# A minibinder against a Rhabditida SH3 domain-containing protein

The target was an SH3 domain-containing protein from Rhabditida.

Target sequence: MIIYSLSTATIYILLEFSLFPFSYVSPFSVLSGGYVVIHEYAPSNGAAPLVLGERVHVVDNGDPDWLHGFREHDRTERLLSFPATCVAMVQPGEQAMKILQNVAVPEIKLRLYRDQVVFAQPDSLHDGKVTVRTAHNAFAPCPLSSLALV

Starting binder: MSDRRFEVRIGDNVLLAREPPSPDPATFLKILRPADEPEDSGVEIGALLVQDGRVRLLDLYSEYNDIQDALLRDGSAIAEYPLDEVSIRELEQ

The two are predicted to dock like this:
Amino acid sequence: MIIYSLSTATIYILLEFSLFPFSYVSPFSVLSGGYVVIHEYAPSNGAAPLVLGERVHVVDNGDPDWLHGFREHDRTERLLSFPATCVAMVQPGEQAMKILQNVAVPEIKLRLYRDQVVFAQPDSLHDGKVTVRTAHNAFAPCPLSSLALV
Amino acid sequence: MSDRRFEVRIGDNVLLAREPPSPDPATFLKILRPADEPEDSGVEIGALLVQDGRVRLLDLYSEYNDIQDALLRDGSAIAEYPLDEVSIRELEQ
Repeated sequence: MIIYSLSTATIYILLEFSLFPFSYVSPFSVLSGGYVVIHEYAPSNGAAPLVLGERVHVVDNGDPDWLHGFREHDRTERLLSFPATCVAMVQPGEQAMKILQNVAVPEIKLRLYRDQVVFAQPDSLHDGKVTVRTAHNAFAPCPLSSLALV
Repeated sequence: MSDRRFEVRIGDNVLLAREPPSPDPATFLKILRPADEPEDSGVEIGALLVQDGRVRLLDLYSEYNDIQDALLRDGSAIAEYPLDEVSIRELEQ
């Protein structure tokens, strides 16, 4: 169980706000974001495409539609711009997963589509189903057999 | 102030969209809920991305699954079209 270490890392990153350039004047800068790519995107600067399941750190620039950030594994921290729609925040304890086949949840008029990225909720496995959260915060039971790691 | 507005046509489907100010010349539009009810006007229900001659409709909200199902092609999780199958027309403010 590593709940405290995740919370601590989040707090330290907020406290390191002054590491960013002064021209980036957001009063709330978060360097480490638990963001995952949910739609592929080819940055205009010629960097390699962002692919599904890839982790990125988001730097808050005050723009709700166009985010800035860098790949989690990129040690040079080369900044990219990408549409906010192409990434989603991973909440504590969630596991990003991909839908393997369409799943209907007619009770809430929801369909989960093949290749859609969803977030499996911690400790939610019951009777062969896992609760998943969509990028738009709908929650649904999903057969574990319909999920794969990204 | 100056979000440009667009009509997006794909076959028989007509969507309203807005283009947020962008640091990137790539086309990224926010799809808006149809104005069937006054309180729903301007609500974002998805996104449209134009890259490499293709149009992708992204993140259509679950309450609009019928719209997404009408636009899906062959079981894809993402509605994707060649750009020449999509009409994007700027609207007057």

All structures and effects described here came from computational prediction, and none was measured.

## The binder's helix and surrounding residues

The first candidate paired L57F with S62D. Binder L57, on a strand, had no stable contact with the target, while S62, in a loop, rested against target L110. The pair was predicted to be neutral, so the starting design remained the current lead. D62 kept the L110 contact and added a hydrogen bond to target T134, and F57 found no partner. The extra bond brought no evident net benefit.

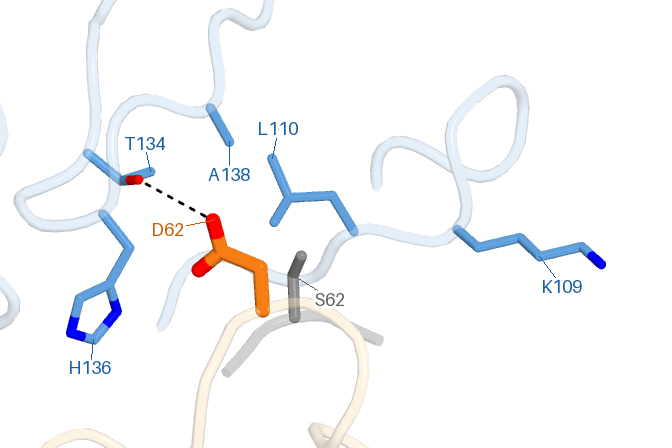
S62D near target L110, T134 and H136, with the old side chain in gray, the new one in orange and target residues in blue. These views use one predicted model apiece and draw its polar contacts as dashes; some don't hold up in repeat predictions, and the text doesn't count them.

Next came T27V, at a strand position that did not engage the target. It was expected to leave affinity about the same and was not kept. Valine made no lasting contact either, so replacing the hydroxyl with a methyl probably mattered little.

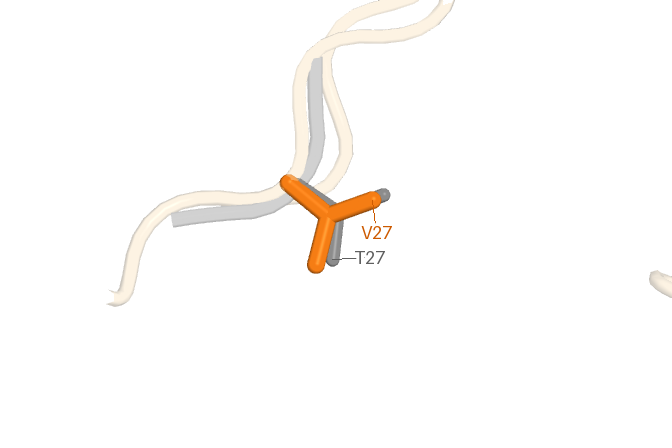
T27V, with no target residue close enough to be drawn.

D69N removed a charge from the binder's helix, where the aspartate formed a salt bridge with target R111 and a hydrogen bond to Y113. The mutation was predicted to be neutral, and the lead stood. N69 still lay against R111 but lost both polar interactions, suggesting that they contributed little overall, as often happens when water competes for the same groups.

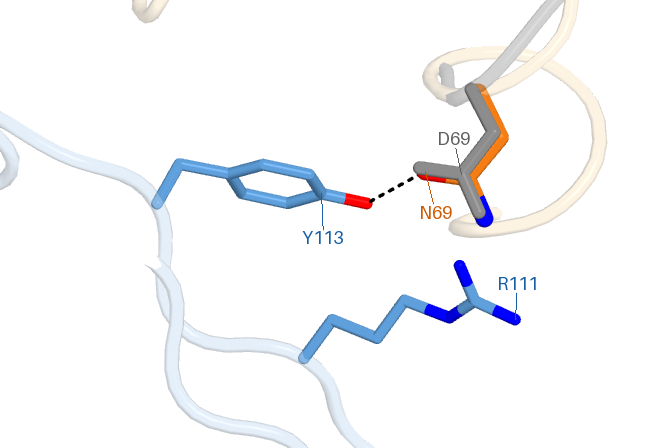
D69N beside target R111 and Y113.

## Around target H39 and T85

I78K changed a binder loop residue that leaned on target H39. It was predicted to strengthen binding, and this candidate became the current lead. K78 formed a salt bridge with target E40 and lay against L52 and D115. Lysine plausibly suited the spot because its long chain could cover the leucine while its charge sat among acidic residues.

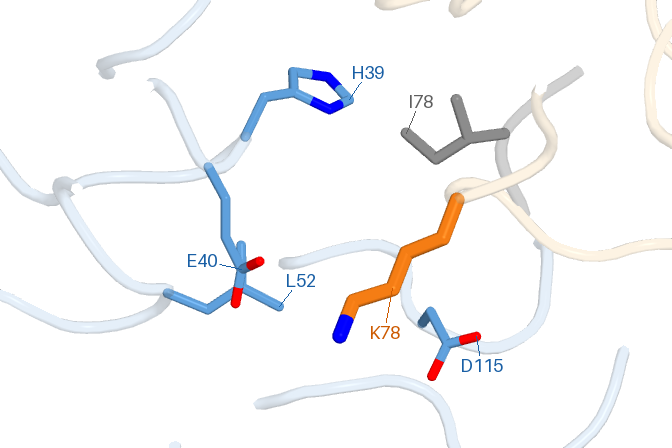
I78K among target H39, E40, L52 and D115.

With K78 carried forward, A47S added a hydroxyl to a strand residue touching target T85. Predicted binding was essentially unchanged, so the alanine stayed. S47 hydrogen-bonded to T85, but the K78–E40 salt bridge and some contacts of binder D24 and P25 disappeared. Gains and losses may have cancelled.

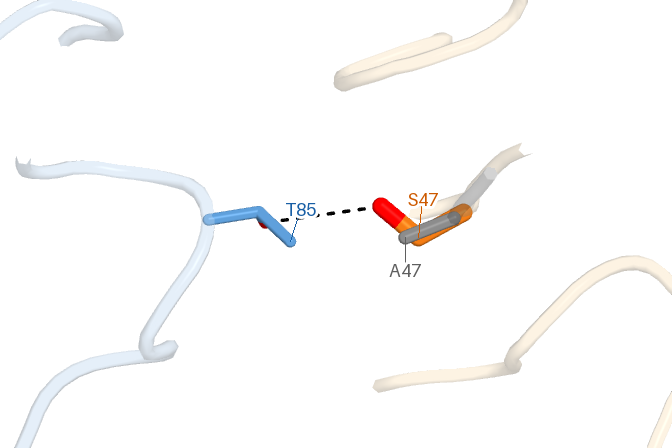
A47S next to target T85.

In another candidate, Q51Y replaced a strand glutamine that hydrogen-bonded to the backbone of target A42. This was predicted to be deleterious and was dropped. Y51 had no stable contact, probably because a rigid ring could not place a donor where the flexible amide had reached.

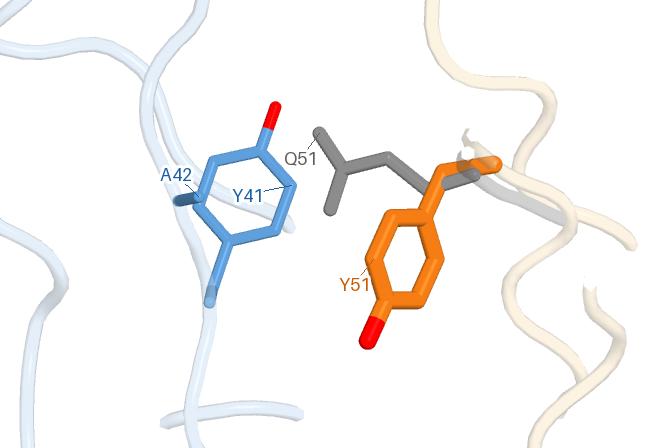
Q51Y near target Y41 and A42.

L72F enlarged a binder loop residue that nestled against target Y113. It was expected to reduce affinity, and the leucine was retained. Rather than stacking with the tyrosine, F72 lost contact, and hydrogen bonds from binder L58 to target H39 and binder N65 to target R111 went too. Shape therefore seemed to matter here as well as hydrophobicity.

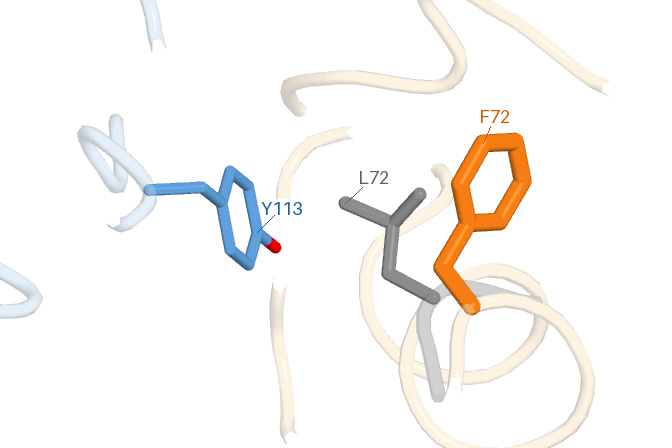
L72F near target Y113.

L58H altered a strand residue that touched target H39 and T85 and made a backbone hydrogen bond to H39. The mutation was predicted to be beneficial and joined K78 in the current lead. H58 stayed against both residues, giving up the backbone bond but gaining a hydrogen bond to T85. Nearby, binder D59 formed a backbone bond to target H136. Histidine likely suited this polar patch by combining leucine's bulk with a partner for the threonine hydroxyl.

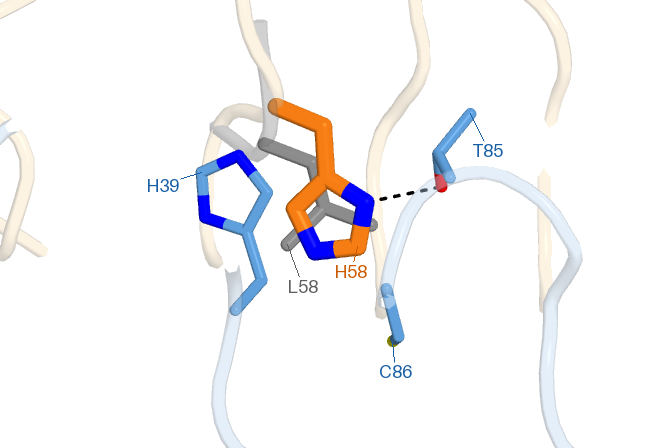
L58H with target H39, T85 and C86.

## The patches at target D65 and Y113

P20Q and K30F were tried together. Binder P20, in a loop, rested on target D65, and K30, on a strand, formed a salt bridge with it. The pair was predicted to weaken binding and was set aside. Q20 still touched D65 and hydrogen-bonded to target D63, but F30 made no lasting contact, and binder F28 came away from target D65 and W66. Losing the positive charge was a plausible cause, though neither mutation was tested alone.

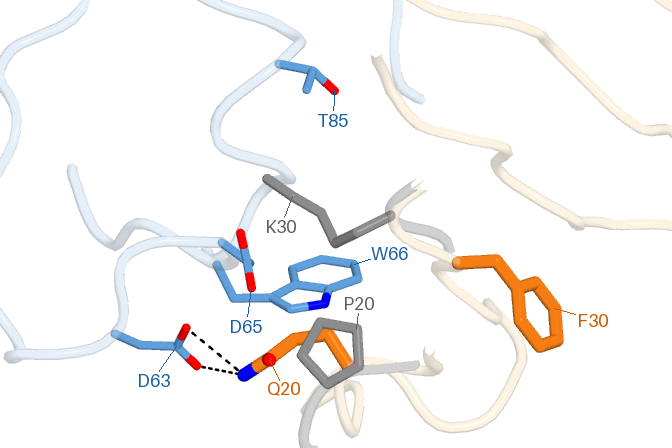
P20Q and K30F near target D63, D65, W66 and T85.

S76W changed a binder loop serine that hydrogen-bonded to target D115 and the backbone of R114. Affinity was expected to fall, so the lead was unchanged. W76 lay against target N102 and R111 instead, and neighboring binder D74 lost its backbone bond to R114. The indole apparently could not fit where the small hydroxyl had held the loop.

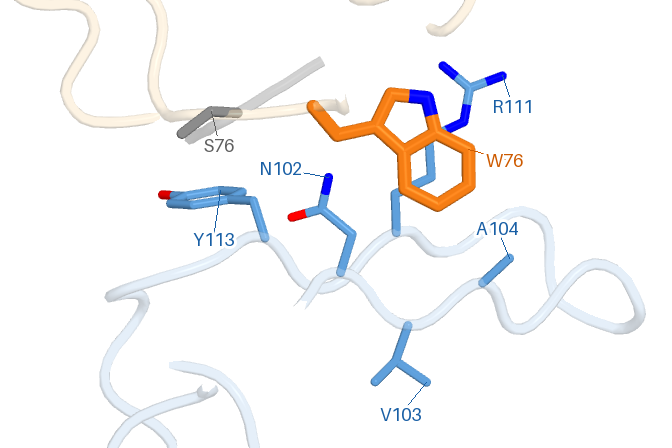
S76W, with the old binder laid onto the new pose, near target N102, R111 and Y113.

L72E put a charge in place of the binder leucine that lay against target Y113. It was predicted to be deleterious and was not adopted. E72 only grazed the ring, and the K78–E40 salt bridge was also lost. Taken with L72F, this suggested that a branched aliphatic side chain fitted Y113 better than an aromatic or acidic one.

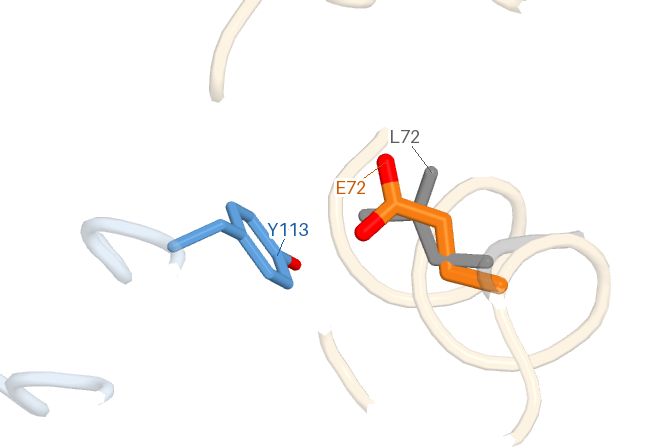
L72E near target Y113.

The next candidate combined P20K with L57V. Binder P20 sat against target D65, while L57 just brushed H39. Together they were expected to enhance affinity, and both entered the current lead. K20 added a salt bridge to D65, binder P21 gained a backbone hydrogen bond to target W66, and V57 remained peripheral. A second lysine at D65 made chemical sense, particularly with binder E44 close to that aspartate, but the credit could not be divided between the mutations.

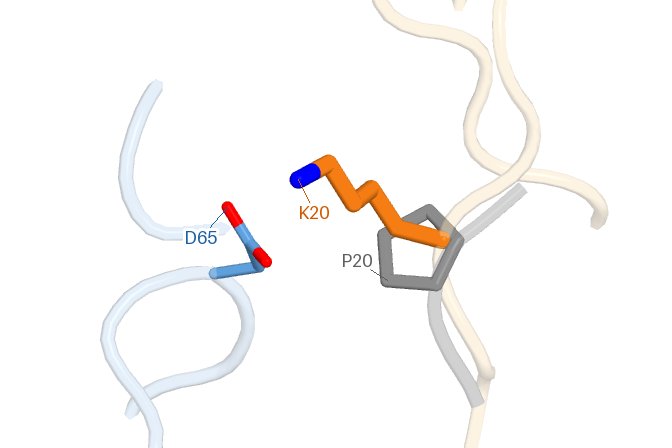
P20K beside target D65.

## The contacts at target W66, E40 and H39

S22E and K78M changed two binder loops at once. S22 touched target W66, and K78 paired with E40 while contacting L52 and D115. This candidate was predicted to weaken binding greatly and was discarded. E22 had no stable contact, and its neighbors P21 and D24 lost hydrogen bonds to target W66 and Y41, respectively. M78 kept only the D115 contact. Either mutation could have been costly, since one crowded an acid into the loop at W66 and the other removed a complementary charge.

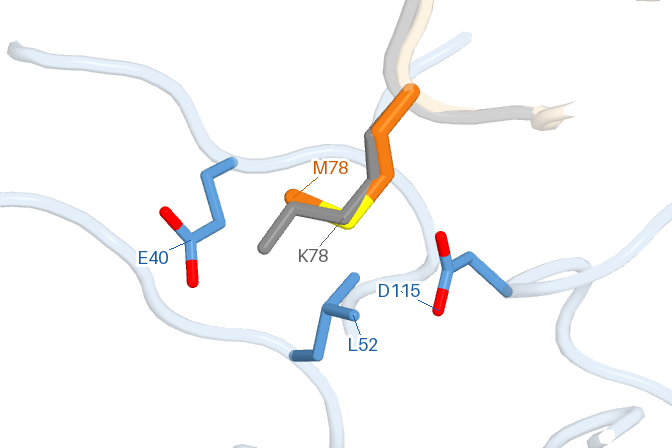
K78M with target E40, L52 and D115.

V57F enlarged the binder valine that lay only marginally against target H39. It was expected to reduce affinity, so V57 stayed. F57 hardly reached H39 either, and binder D59 lost a hydrogen bond to that histidine. The direct contacts did not explain the result. Phenylalanine here had been part of a neutral pair earlier, so its effect may have depended on context.

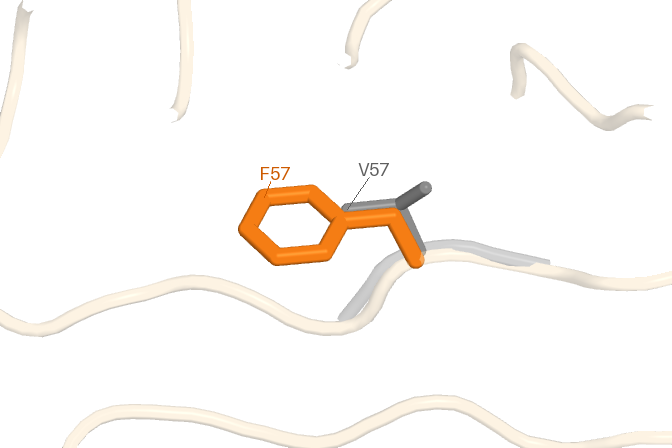
V57F, with no target residue near enough to be drawn.

P21D was paired with D59E, both in binder loops. P21 made a backbone hydrogen bond to target W66, while D59 bonded through its backbone to target H39 and H136 and through its side chain to H39. The combination was predicted to be neutral and was not kept. The backbone bonds all survived, and E59 traded the side-chain bond to H39 for one to target Q116 while settling against H136. Reliance on main-chain atoms may explain the tolerance.

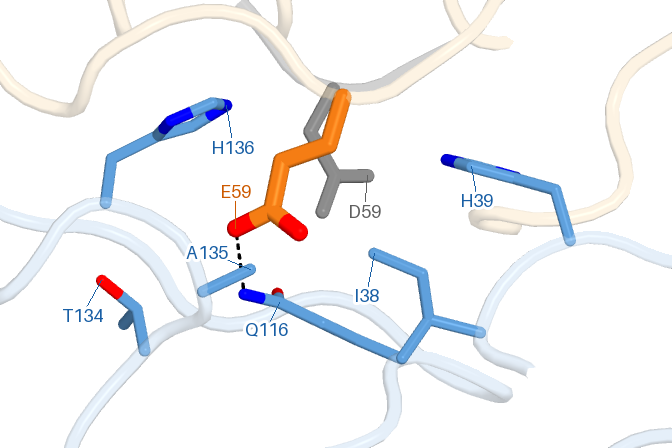
D59E near target H39, Q116 and H136.

## What the target favors

The best design carried P20K, L57V, L58H and I78K. It was predicted to bind far more strongly than the starting design, with a confidently modelled interface.

Final binder: MSDRRFEVRIGDNVLLAREKPSPDPATFLKILRPADEPEDSGVEIGALLVQDGRVRVHDLYSEYNDIQDALLRDGSAKAEYPLDEVSIRELEQ

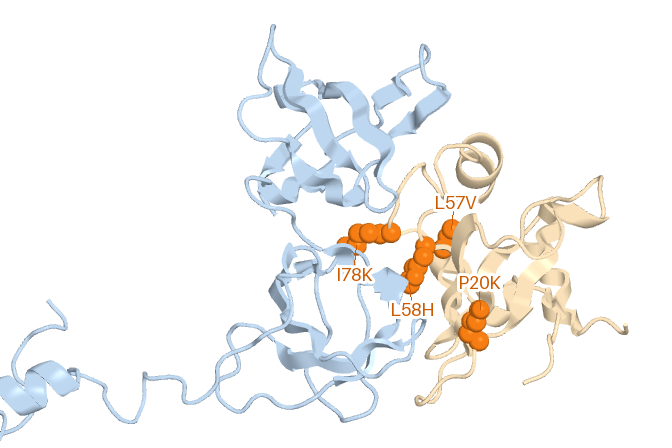
The final complex, with the target in pale blue, the binder in pale orange and the side chains that differ from the start as orange spheres.

The predictions favored positive charge facing the target's acidic patches: binder K78 at E40 and D115 and, on evidence from paired mutations, K20 and K30 at D65. They also favored a histidine at binder position 58, able to contact target H39 and hydrogen-bond to T85. Binder Q51 at the backbone of target A42, the small, polar S76 at target D115 and the aliphatic L72 at target Y113 each did better than the replacements tried. Binder residues 21–24 and F28 surrounded target W66, although their individual contributions were not isolated.

Binder positions 27, 47 and 69 tolerated conservative changes, as did 21, 59 and 62 within pairs, and an added hydrogen bond did not guarantee a gain. The predictions argued against aromatic replacements at 51, 72 and 76, phenylalanine in place of V57, an acid at 72, and combinations that removed the lysine at 30 or 78.